# Substitutions in a nanobody against collagen XXI

The surface this nanobody covers is a patch of β-strands bordered by loops rich in charged and polar residues. It belongs to a domain of the human collagen α1(XXI) chain (UniProt Q96P44). Every structure and binding effect described here is computed, not measured.

Target sequence: GFDILLGLDVNKKVKKRIQLSPKKIKGYEVTSKVDLSELTSNVFPEGLPPSYVFVSTQRFKVKKIWDLWRILTIDGRPQIAVTLNGVDKILLFTTTSVINGSQVVTFANPQVKTLFDEGWHQIRLLVTEQDVTLYIDDQQIENKPLHPVLGILINGQTQIGKYSGKEETVQFDVQKLRIYCDP

Starting nanobody: EVQLVESGGGVVQPGGSLRLSCAASGFTFSDYALYWYRQAAGIERELIASIYSGGSTNYVDSVKGRFTISRDNSENTMYLQMNSLRAEDTGLYYCARVEYDYVEGSYEYFDYWGQGTLVTVSS

Structure prediction before any mutation:
């Protein structure tokens, strides 16, 4: 697996920590002055397989549209993105596609609105060659089909916590951000 | 109004160096990634380098190791240091701000360009 927080040196870039209890650690309080970006070839030197699991645990108050995680092409286009749309309270998953280069899957089930209650939530996306399944707090929410994917280009940037289309960092708290690559 | 103004182009011999500047105005400079493109006569513009707000950079293979992109957010200026120039580097160099927005289930892309500065590499 890949620890995206480790790959982007979050422990060195983010000084503020969040302690949930005396025995429960702990996340990072990401401020707008921190830049959580890294060359994709340093984080994912062999790219990503077509099937993987994305897992994150975060809380946020942001009411705009922002990318929790994104992998950009060299010219700044999203190849993969997990986007939290605070305006409509929905989740978007962007990935590559043999048809039209990319595809966007919208998760608009009413249960998705729970992510926007300013509390800690776990997002899990199970990505296969045929579909993607969203889980929130260990509950399966929705499964949606995918067109066949392409591999990613690793000559761009991998980023977390950015407003969509911009380089401005979103204020949010994060405990976990990982990719699991099971055969 | 978004404005991008390139400068620093000129005539240089192979192996020489030039430093290009891109002065930006009309937007919050630090909120955007910036890009250098070039266009040789008769072909489409090609991306050559990108720089993100925190200073992270990307380069196409043809310029890796020879060109260095940088930015100064306090001066709203992006730079391209070009070393070991080759005849193939001749062209009009543009700085760009590429923006996208999510609209109705898809991304829309908005490109903002400068007018370009000419680099000629000839003996």
């Amino acid at each position: 697996g890949f620890d995206i927080l480790l790959g982007l040196d979050v422990n060195k870039k983010v000084k503020k920590r969040i302690q949930l209890s005396p025995k429960k650690i702990k996340g990072y309080e990401v401020t707008s002055k921190v830049d959580l970006s890294e060359l994709t070839s340093n984080v994912f030197p062999e790219g990503l397989p077509p099937s993987y699991v994305f897992v994150s645990t975060q809380r946020f108050k942001v009411k705009k549209i922002w990318d929790l995680w994104r992998i950009l092409t060299i010219d700044g286009r999203p190849q993969i993105a997990v986007t939290l749309n605070g305006v409509d309270k929905i989740l978007l998953f962007t990935t590559t596609s043999v048809i039209n280069g990319s595809q966007v899957v919208t998760f608009a089930n009413p249960q998705v609105k729970t992510l926007f209650d300013e509390g800690w939530h776990q997002i899990r996306l199970l990505v296969t060659e045929q579909d993607v399944t969203l889980y929130i707090d260990d509950q399966q929410i929705e499964n949606k089909p995918l067109h066949p994917v392409l591999g990613i280009l690793i000559n761009g940037q991998t980023q977390i916590g950015k407003y969509s289309g911009k380089e401005e960092t979103v204020q949010f708290d994060v405990q976990k951000l990982r990719i699991y690559c099971d055969p | 109004e978004v404005q991008l103004v390139e400068s620093g182009g000129g005539v240089v011999q192979p192996g020489g160096s030039l430093r290009l500047s891109c002065a930006a105005s009309g937007f919050t400079f630090s909120d955007y990634a910036l890009y250098w493109y070039r266009q040789a006569a008769g072909i489409e513009r090609e991306l050559i380098a990108s720089i993100y707000s925190g200073g992270s950079t990307n380069y196409v293979d043809s310029v890796k190791g020879r060109f260095t992109i940088s930015r100064d957010n306090s001066e709203n200026t992006m730079y391209l240091q070009m070393n070991s120039l080759r005849a193939e580097d001749t062209g009009l160099y543009y700085c760009a701000r590429v923006e996208y927005d999510y609209v109705e289930g898809s991304y829309e892309y908005f490109d903002y360009w400068g007018q370009g500065t000419l680099v000629t590499v000839s003996s």

Numbering is sequential along each chain and follows no antibody scheme. At the start, the binder's CDR1 loop meets target K166 to E168, CDR2 lies against target I74 and Q157, and CDR3 reaches past target R77 and P78 onto the strands. All substitutions are in the binder, and each mutant is compared with the parent sequence, meaning the best design so far.

## V98->I and E104->W

In CDR3, V98 grazes target D75, while E104 has no lasting contact. What happens with bulkier hydrophobic residues at both positions?

Predicted binding is reduced, so the parent sequence stays. I98 only brushes target D75 and R77, and W104 finds no partner. The added bulk seems to bring little packing, though neither substitution is tested alone.

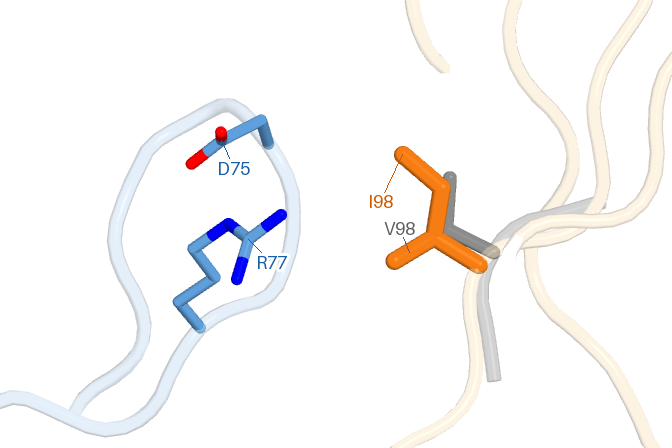
V98->I, with the old side chain gray, the new one orange, and target D75 and R77 blue. Dashes in these pictures mark polar contacts in a single prediction; the text follows the consensus of the predictions, so the two can differ.

## S56->R and E104->W

S56 in CDR2 lightly touches target Q157. How does arginine fare there, together with tryptophan at the unengaged E104?

This mutant slightly reduces predicted binding and is dropped. R56 rests against target Q157 and forms a salt bridge with E38, while W104 skims target T106. The arginine also approaches target K13, whose positive charge may offset the salt bridge.

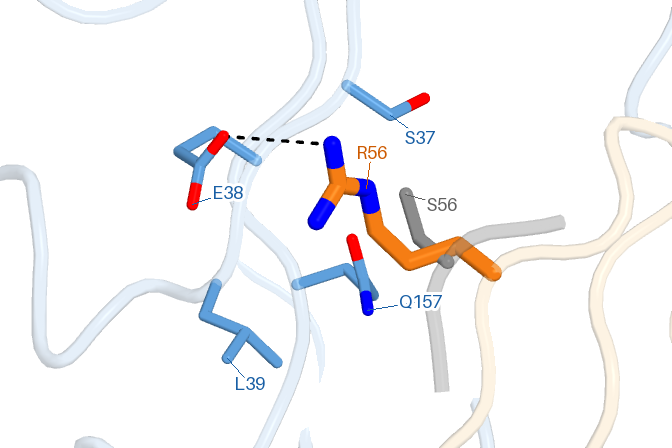
S56->R with target S37, E38, L39 and Q157.

## Y102->F and E104->W

Y102 in CDR3 lies against target L92. Does removing its hydroxyl matter when the contact-free E104 also becomes tryptophan?

Predicted binding is essentially unchanged, and the parent sequence is retained. F102 touches target L92 and V104, while W104 makes no stable contact. The ring probably does the main work at 102, as suits these hydrophobic neighbours.

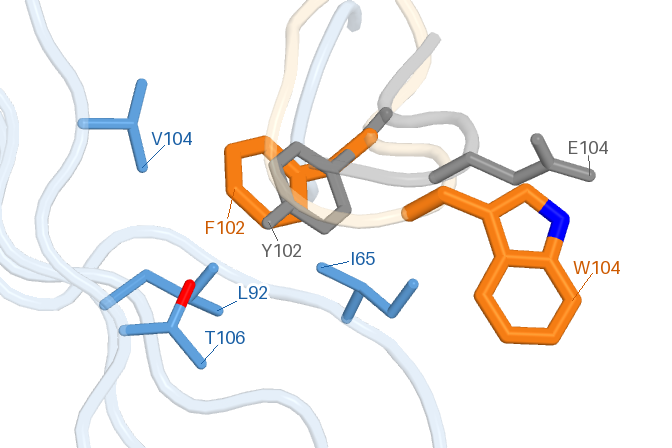
Y102->F and E104->W with target I65, L92, V104 and T106.

## N58->T and E104->W

N58 in CDR2 contacts target I74 and hydrogen-bonds to target Q157 and the backbone of N155 and G156. What follows from threonine here, again with tryptophan replacing the unengaged E104?

A slight reduction in predicted binding leaves the parent sequence in place. T58 keeps only the contact with target I74, and W104 adds none. The shorter threonine may be unable to reach asparagine's partners, and it offers nothing in exchange.

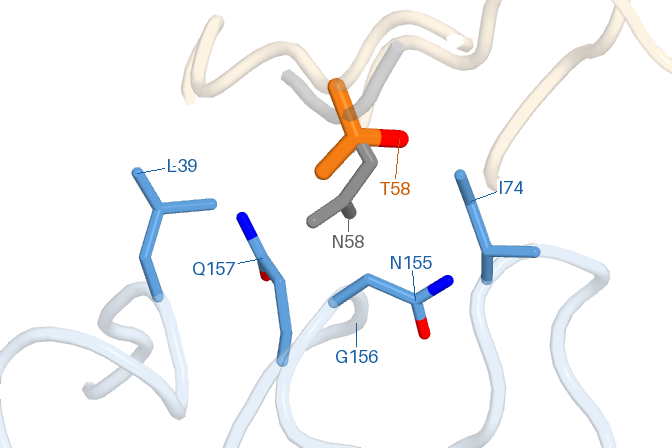
N58->T with target I74, N155, G156 and Q157.

## E104->S and Y109->W

Y109 in CDR3 leans on target R77, whereas E104 has no regular partner. What do a larger ring at 109 and a small neutral residue at 104 do?

Predicted binding is improved, and this mutant becomes the parent sequence. W109 covers target G76 as well as R77, while S104 remains free. The hydrogen bond to target T94 passes from binder Y107 to Y102. A broad indole plausibly fits the exposed backbone at a glycine, although this pair alone cannot assign the credit.

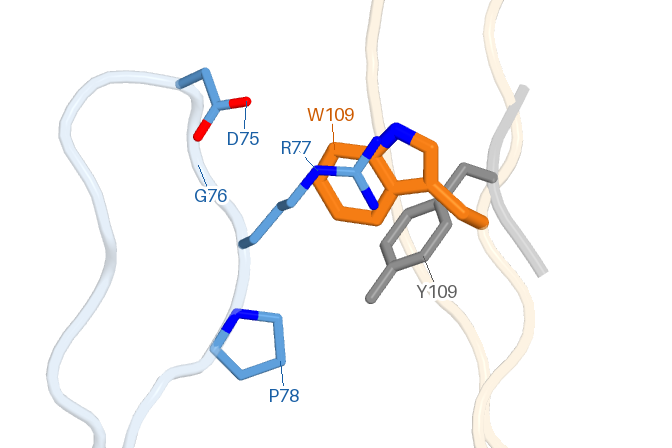
Y109->W with target D75, G76, R77 and P78.

## V103->T, S106->T and W109->Y

Within CDR3, V103 has no persistent contact, S106 grazes target V104, and W109 covers target G76 and R77. How do two threonines and a return to tyrosine compare?

They reduce predicted binding and are discarded. Neither threonine engages the target, and Y109 sits against target R77 and P78. Binder Y102 loses its contacts with target T83, T94 and S164, so the cost could lie there or at 109.

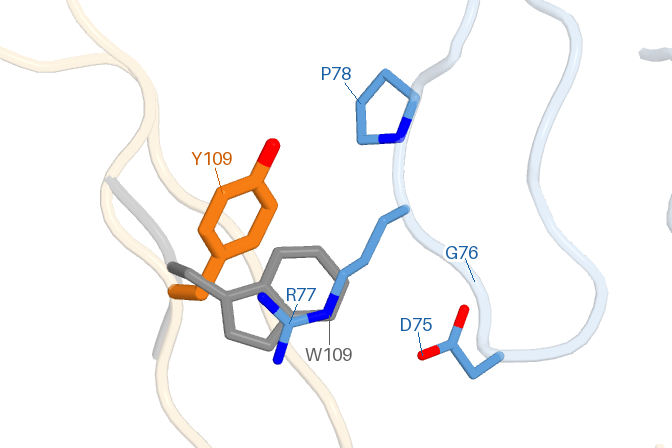
W109->Y beside the target loop from D75 to P78.

## W109->Y

W109 spans target G76 and R77. What if it alone reverts to tyrosine?

Predicted binding is reduced, so W109 stays. Y109 retains target R77 but not G76, and the hydrogen bond to target T94 returns from binder Y102 to Y107. With S104 held constant, this isolates tryptophan's advantage over tyrosine, which may come from wider coverage or from how it positions CDR3.

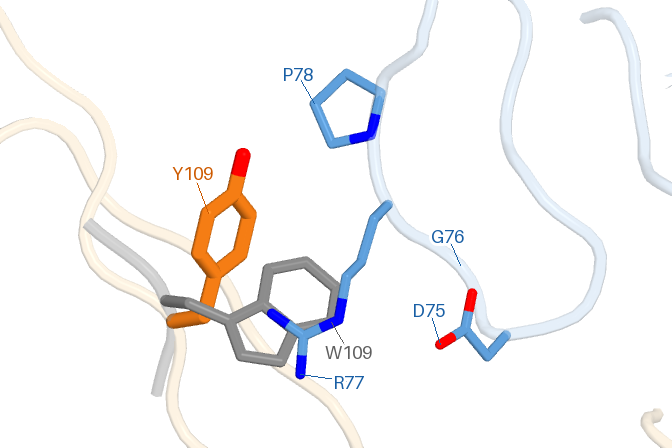
W109->Y with target D75, G76, R77 and P78.

## S50->T, S104->W and W109->Y

In the parent sequence, S50 of CDR2 just reaches target I74, S104 is free, and W109 lies over target G76 and R77. What comes of changing all three?

Predicted binding is greatly reduced, and none is kept. T50 hydrogen-bonds to the backbone of target I74, W104 finds no partner, and Y109 touches only target R77. Binder N58 loses its bond to target Q157. Beyond the cost of tyrosine, threonine's extra methyl may disturb CDR2.

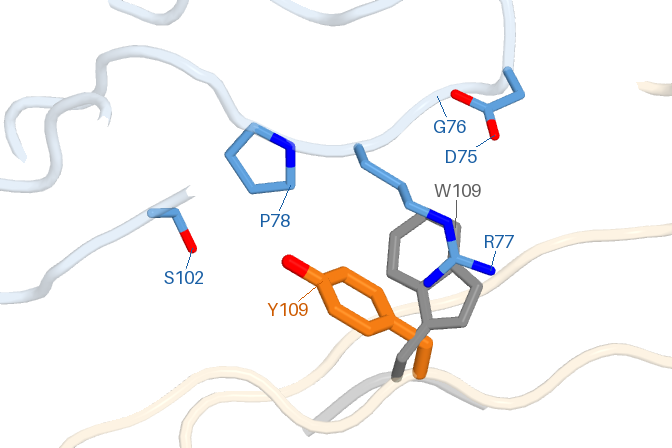
W109->Y with target D75 to P78 and S102.

## V98->T, S104->W and W109->Y

V98 brushes target D75. What if threonine goes here, with the same replacements for the free S104 and for W109 on target G76 and R77?

The parent sequence holds, because predicted binding is reduced. T98 hydrogen-bonds to the backbone of target D75, and binder D111 gains a salt bridge with target R77. However, Y109 misses target G76, and binder Y102 loses target T83, T94 and S164. The new polar contacts apparently fail to compensate.

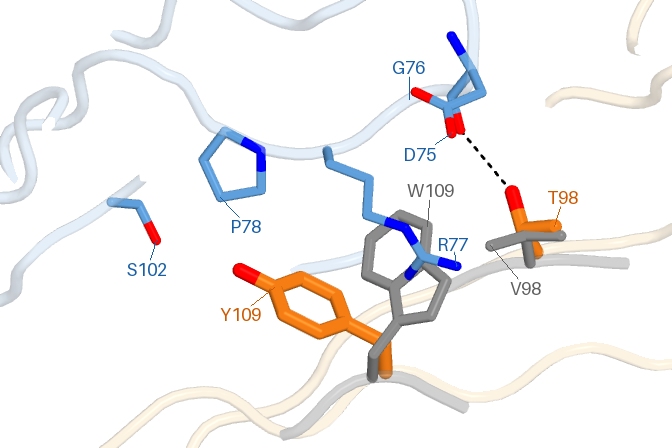
W109->Y and V98->T with target D75 to P78 and S102.

## G54->S and S56->H

In CDR2, G54 and S56 make only glancing contact with target D35 and Q157, respectively. How do larger polar residues fare?

Together they improve predicted binding and enter the parent sequence. S54 hydrogen-bonds to target D35, and H56 settles against target S37, although binder N58 loses its bonds to target N155 and Q157. Closer contact with this polar edge is a likely reason, but the individual contributions are unresolved.

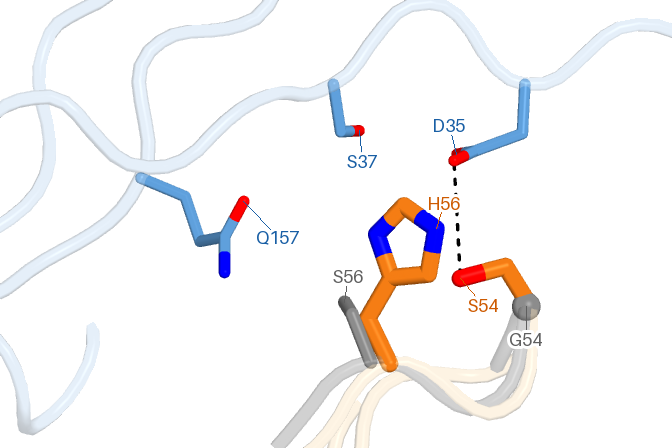
G54->S and S56->H with target D35, S37 and Q157.

## D31->S and N58->Y

D31 in CDR1 shares a backbone hydrogen bond with target E167 and sits against the like-charged target E168. N58 now rests on target I74. What do serine and tyrosine change?

Predicted binding is sharply reduced, and the mutant is set aside. S31 keeps the backbone bond but leaves target E168, while Y58 contacts target I74 and N155. Binder S54 switches its hydrogen bond from target D35 to Q157. These contacts do not readily explain so large a loss.

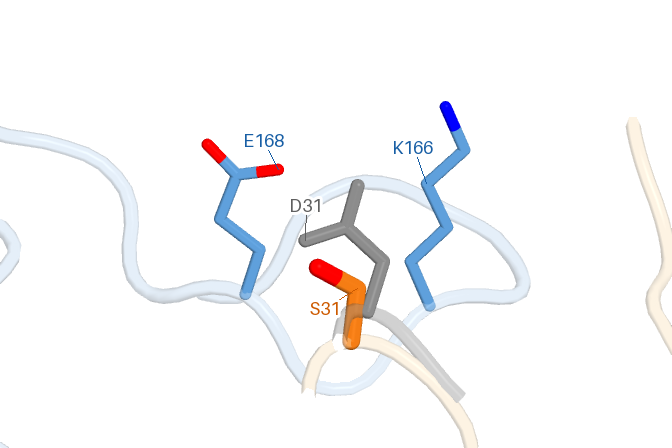
D31->S with target K166 and E168.

## D31->S, A33->S, N58->Y and W109->T

In CDR1, D31 contacts target E167 and E168, and A33 touches target E167. N58 rests on target I74, and W109 on target G76 and R77. What happens when the previous pair is joined by serine at 33 and threonine at 109?

Predicted binding is greatly improved, making this the parent sequence. S33 hydrogen-bonds to target Q157 and E167, and binder Y32 gains bonds to target E168 and the E167 backbone. S31 only grazes target E167, Y58 contacts target I74 and N155, and T109 keeps target R77.

Only A33->S and W109->T separate this mutant from the previous one, so one or both account for the reversal. The hydrogen-bond network around S33 is a plausible cause, though it is not isolated. In this setting, position 109 can evidently do without a ring.

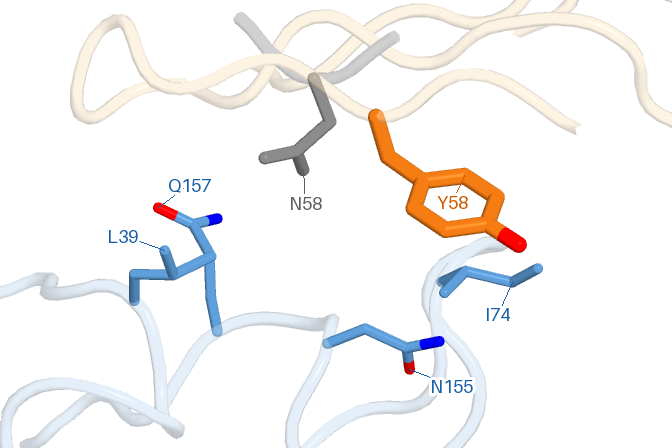
N58->Y with target L39, I74, N155 and Q157.

## H56->S

H56 now hydrogen-bonds to target E38 and lies against target L39. What does restoring serine do?

Predicted binding is probably reduced, so histidine stays. S56 still touches target L39 but lacks the bond to E38, and binder Y52 loses its packing against target I74. Histidine may offer useful reach without arginine's permanent charge.

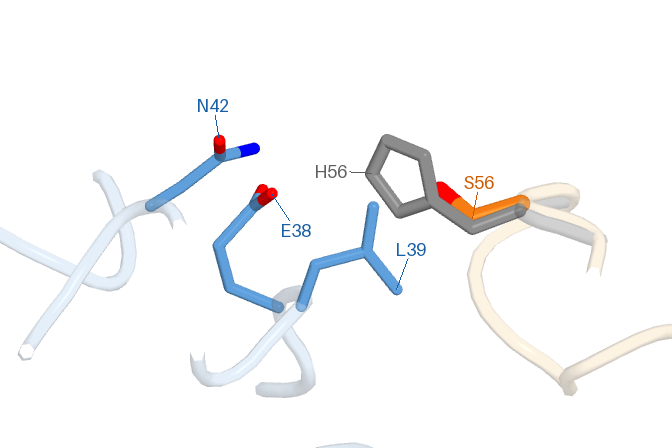
H56->S with target E38, L39 and N42.

## V98->K

V98 now nestles against target G76 and R77. How does a long, positive side chain fare there?

It leaves predicted binding about the same and is not adopted. K98 hydrogen-bonds to the backbone of target D75 but lies near the positive target R77. The bond and the repulsion may roughly cancel.

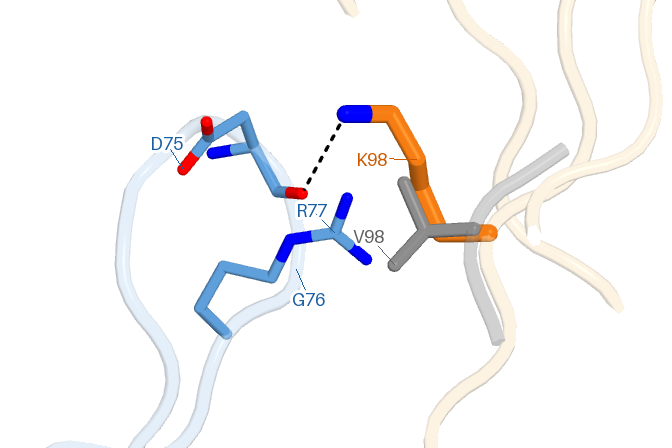
V98->K with target D75, G76 and R77.

## V98->K and D101->K

D101 in CDR3 has no lasting contact, while V98 touches target G76 and R77. What if both become lysine?

Predicted binding is again effectively unchanged, and the parent sequence stands. K98 rests on target D75, still near R77, and K101 finds no partner. Reversing the charge at 101 probably matters little because neither side chain there engages the target.

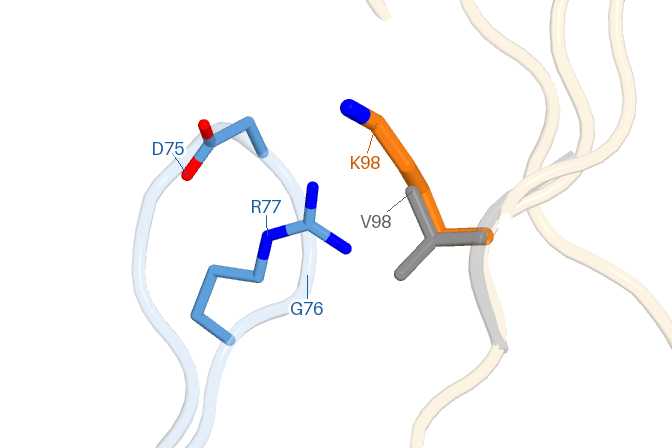
V98->K beside the target loop residues D75, G76 and R77.

## The design with D31->S, A33->S, G54->S, S56->H, N58->Y, E104->S and Y109->T

These substitutions give the best design overall. Its interface is modelled with confidence, and its predicted binding is greatly improved over the start.

Final nanobody: EVQLVESGGGVVQPGGSLRLSCAASGFTFSSYSLYWYRQAAGIERELIASIYSSGHTYYVDSVKGRFTISRDNSENTMYLQMNSLRAEDTGLYYCARVEYDYVSGSYETFDYWGQGTLVTVSS

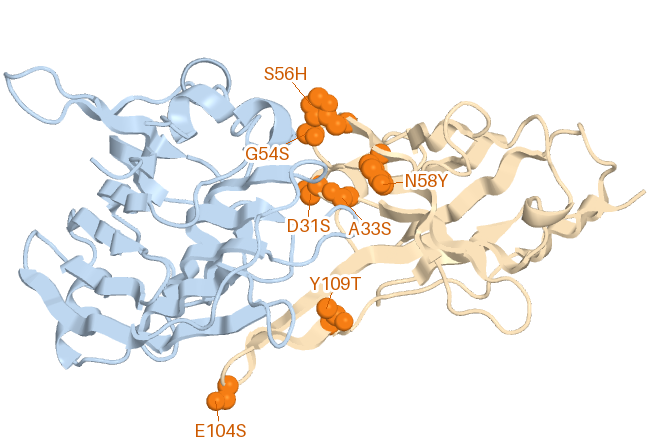
The final complex, with the target pale blue, the binder pale orange, and side chains that differ from the start as orange spheres.

## What this target wants from a binder

Along the target's acidic, polar edge, the predictions favor neutral hydrogen-bonding residues. Binder Y32 and S33 engage target E167, with Y32 also reaching E168. Binder S33 and S54 bond to target Q157, S53 to target D35, and H56 to target E38. Several arrived in combinations, so the support is mainly for the set.

Aromatic rings suit the more hydrophobic patches in the models. Binder Y52 and Y58 meet target I74, Y100 and Y107 meet target P78, and Y102 covers target L92 and V104, where phenylalanine also appears acceptable. Binder Y100 additionally bonds to target D67 and R70. Salt bridges join binder E99 to target K166 and binder D111 to target R77, though neither was tested by substitution.

At binder position 109, beside target R77, the predictions prefer tryptophan to tyrosine, while threonine serves in the best combination. They give no reason to add bulk at 104 or lysine at 98 or 101. They also lean against serine at 56 and against the combinations containing T50, R56, T58, I98 or T98. S31 with Y58 is favored only alongside S33 and T109, so those substitutions are best carried together.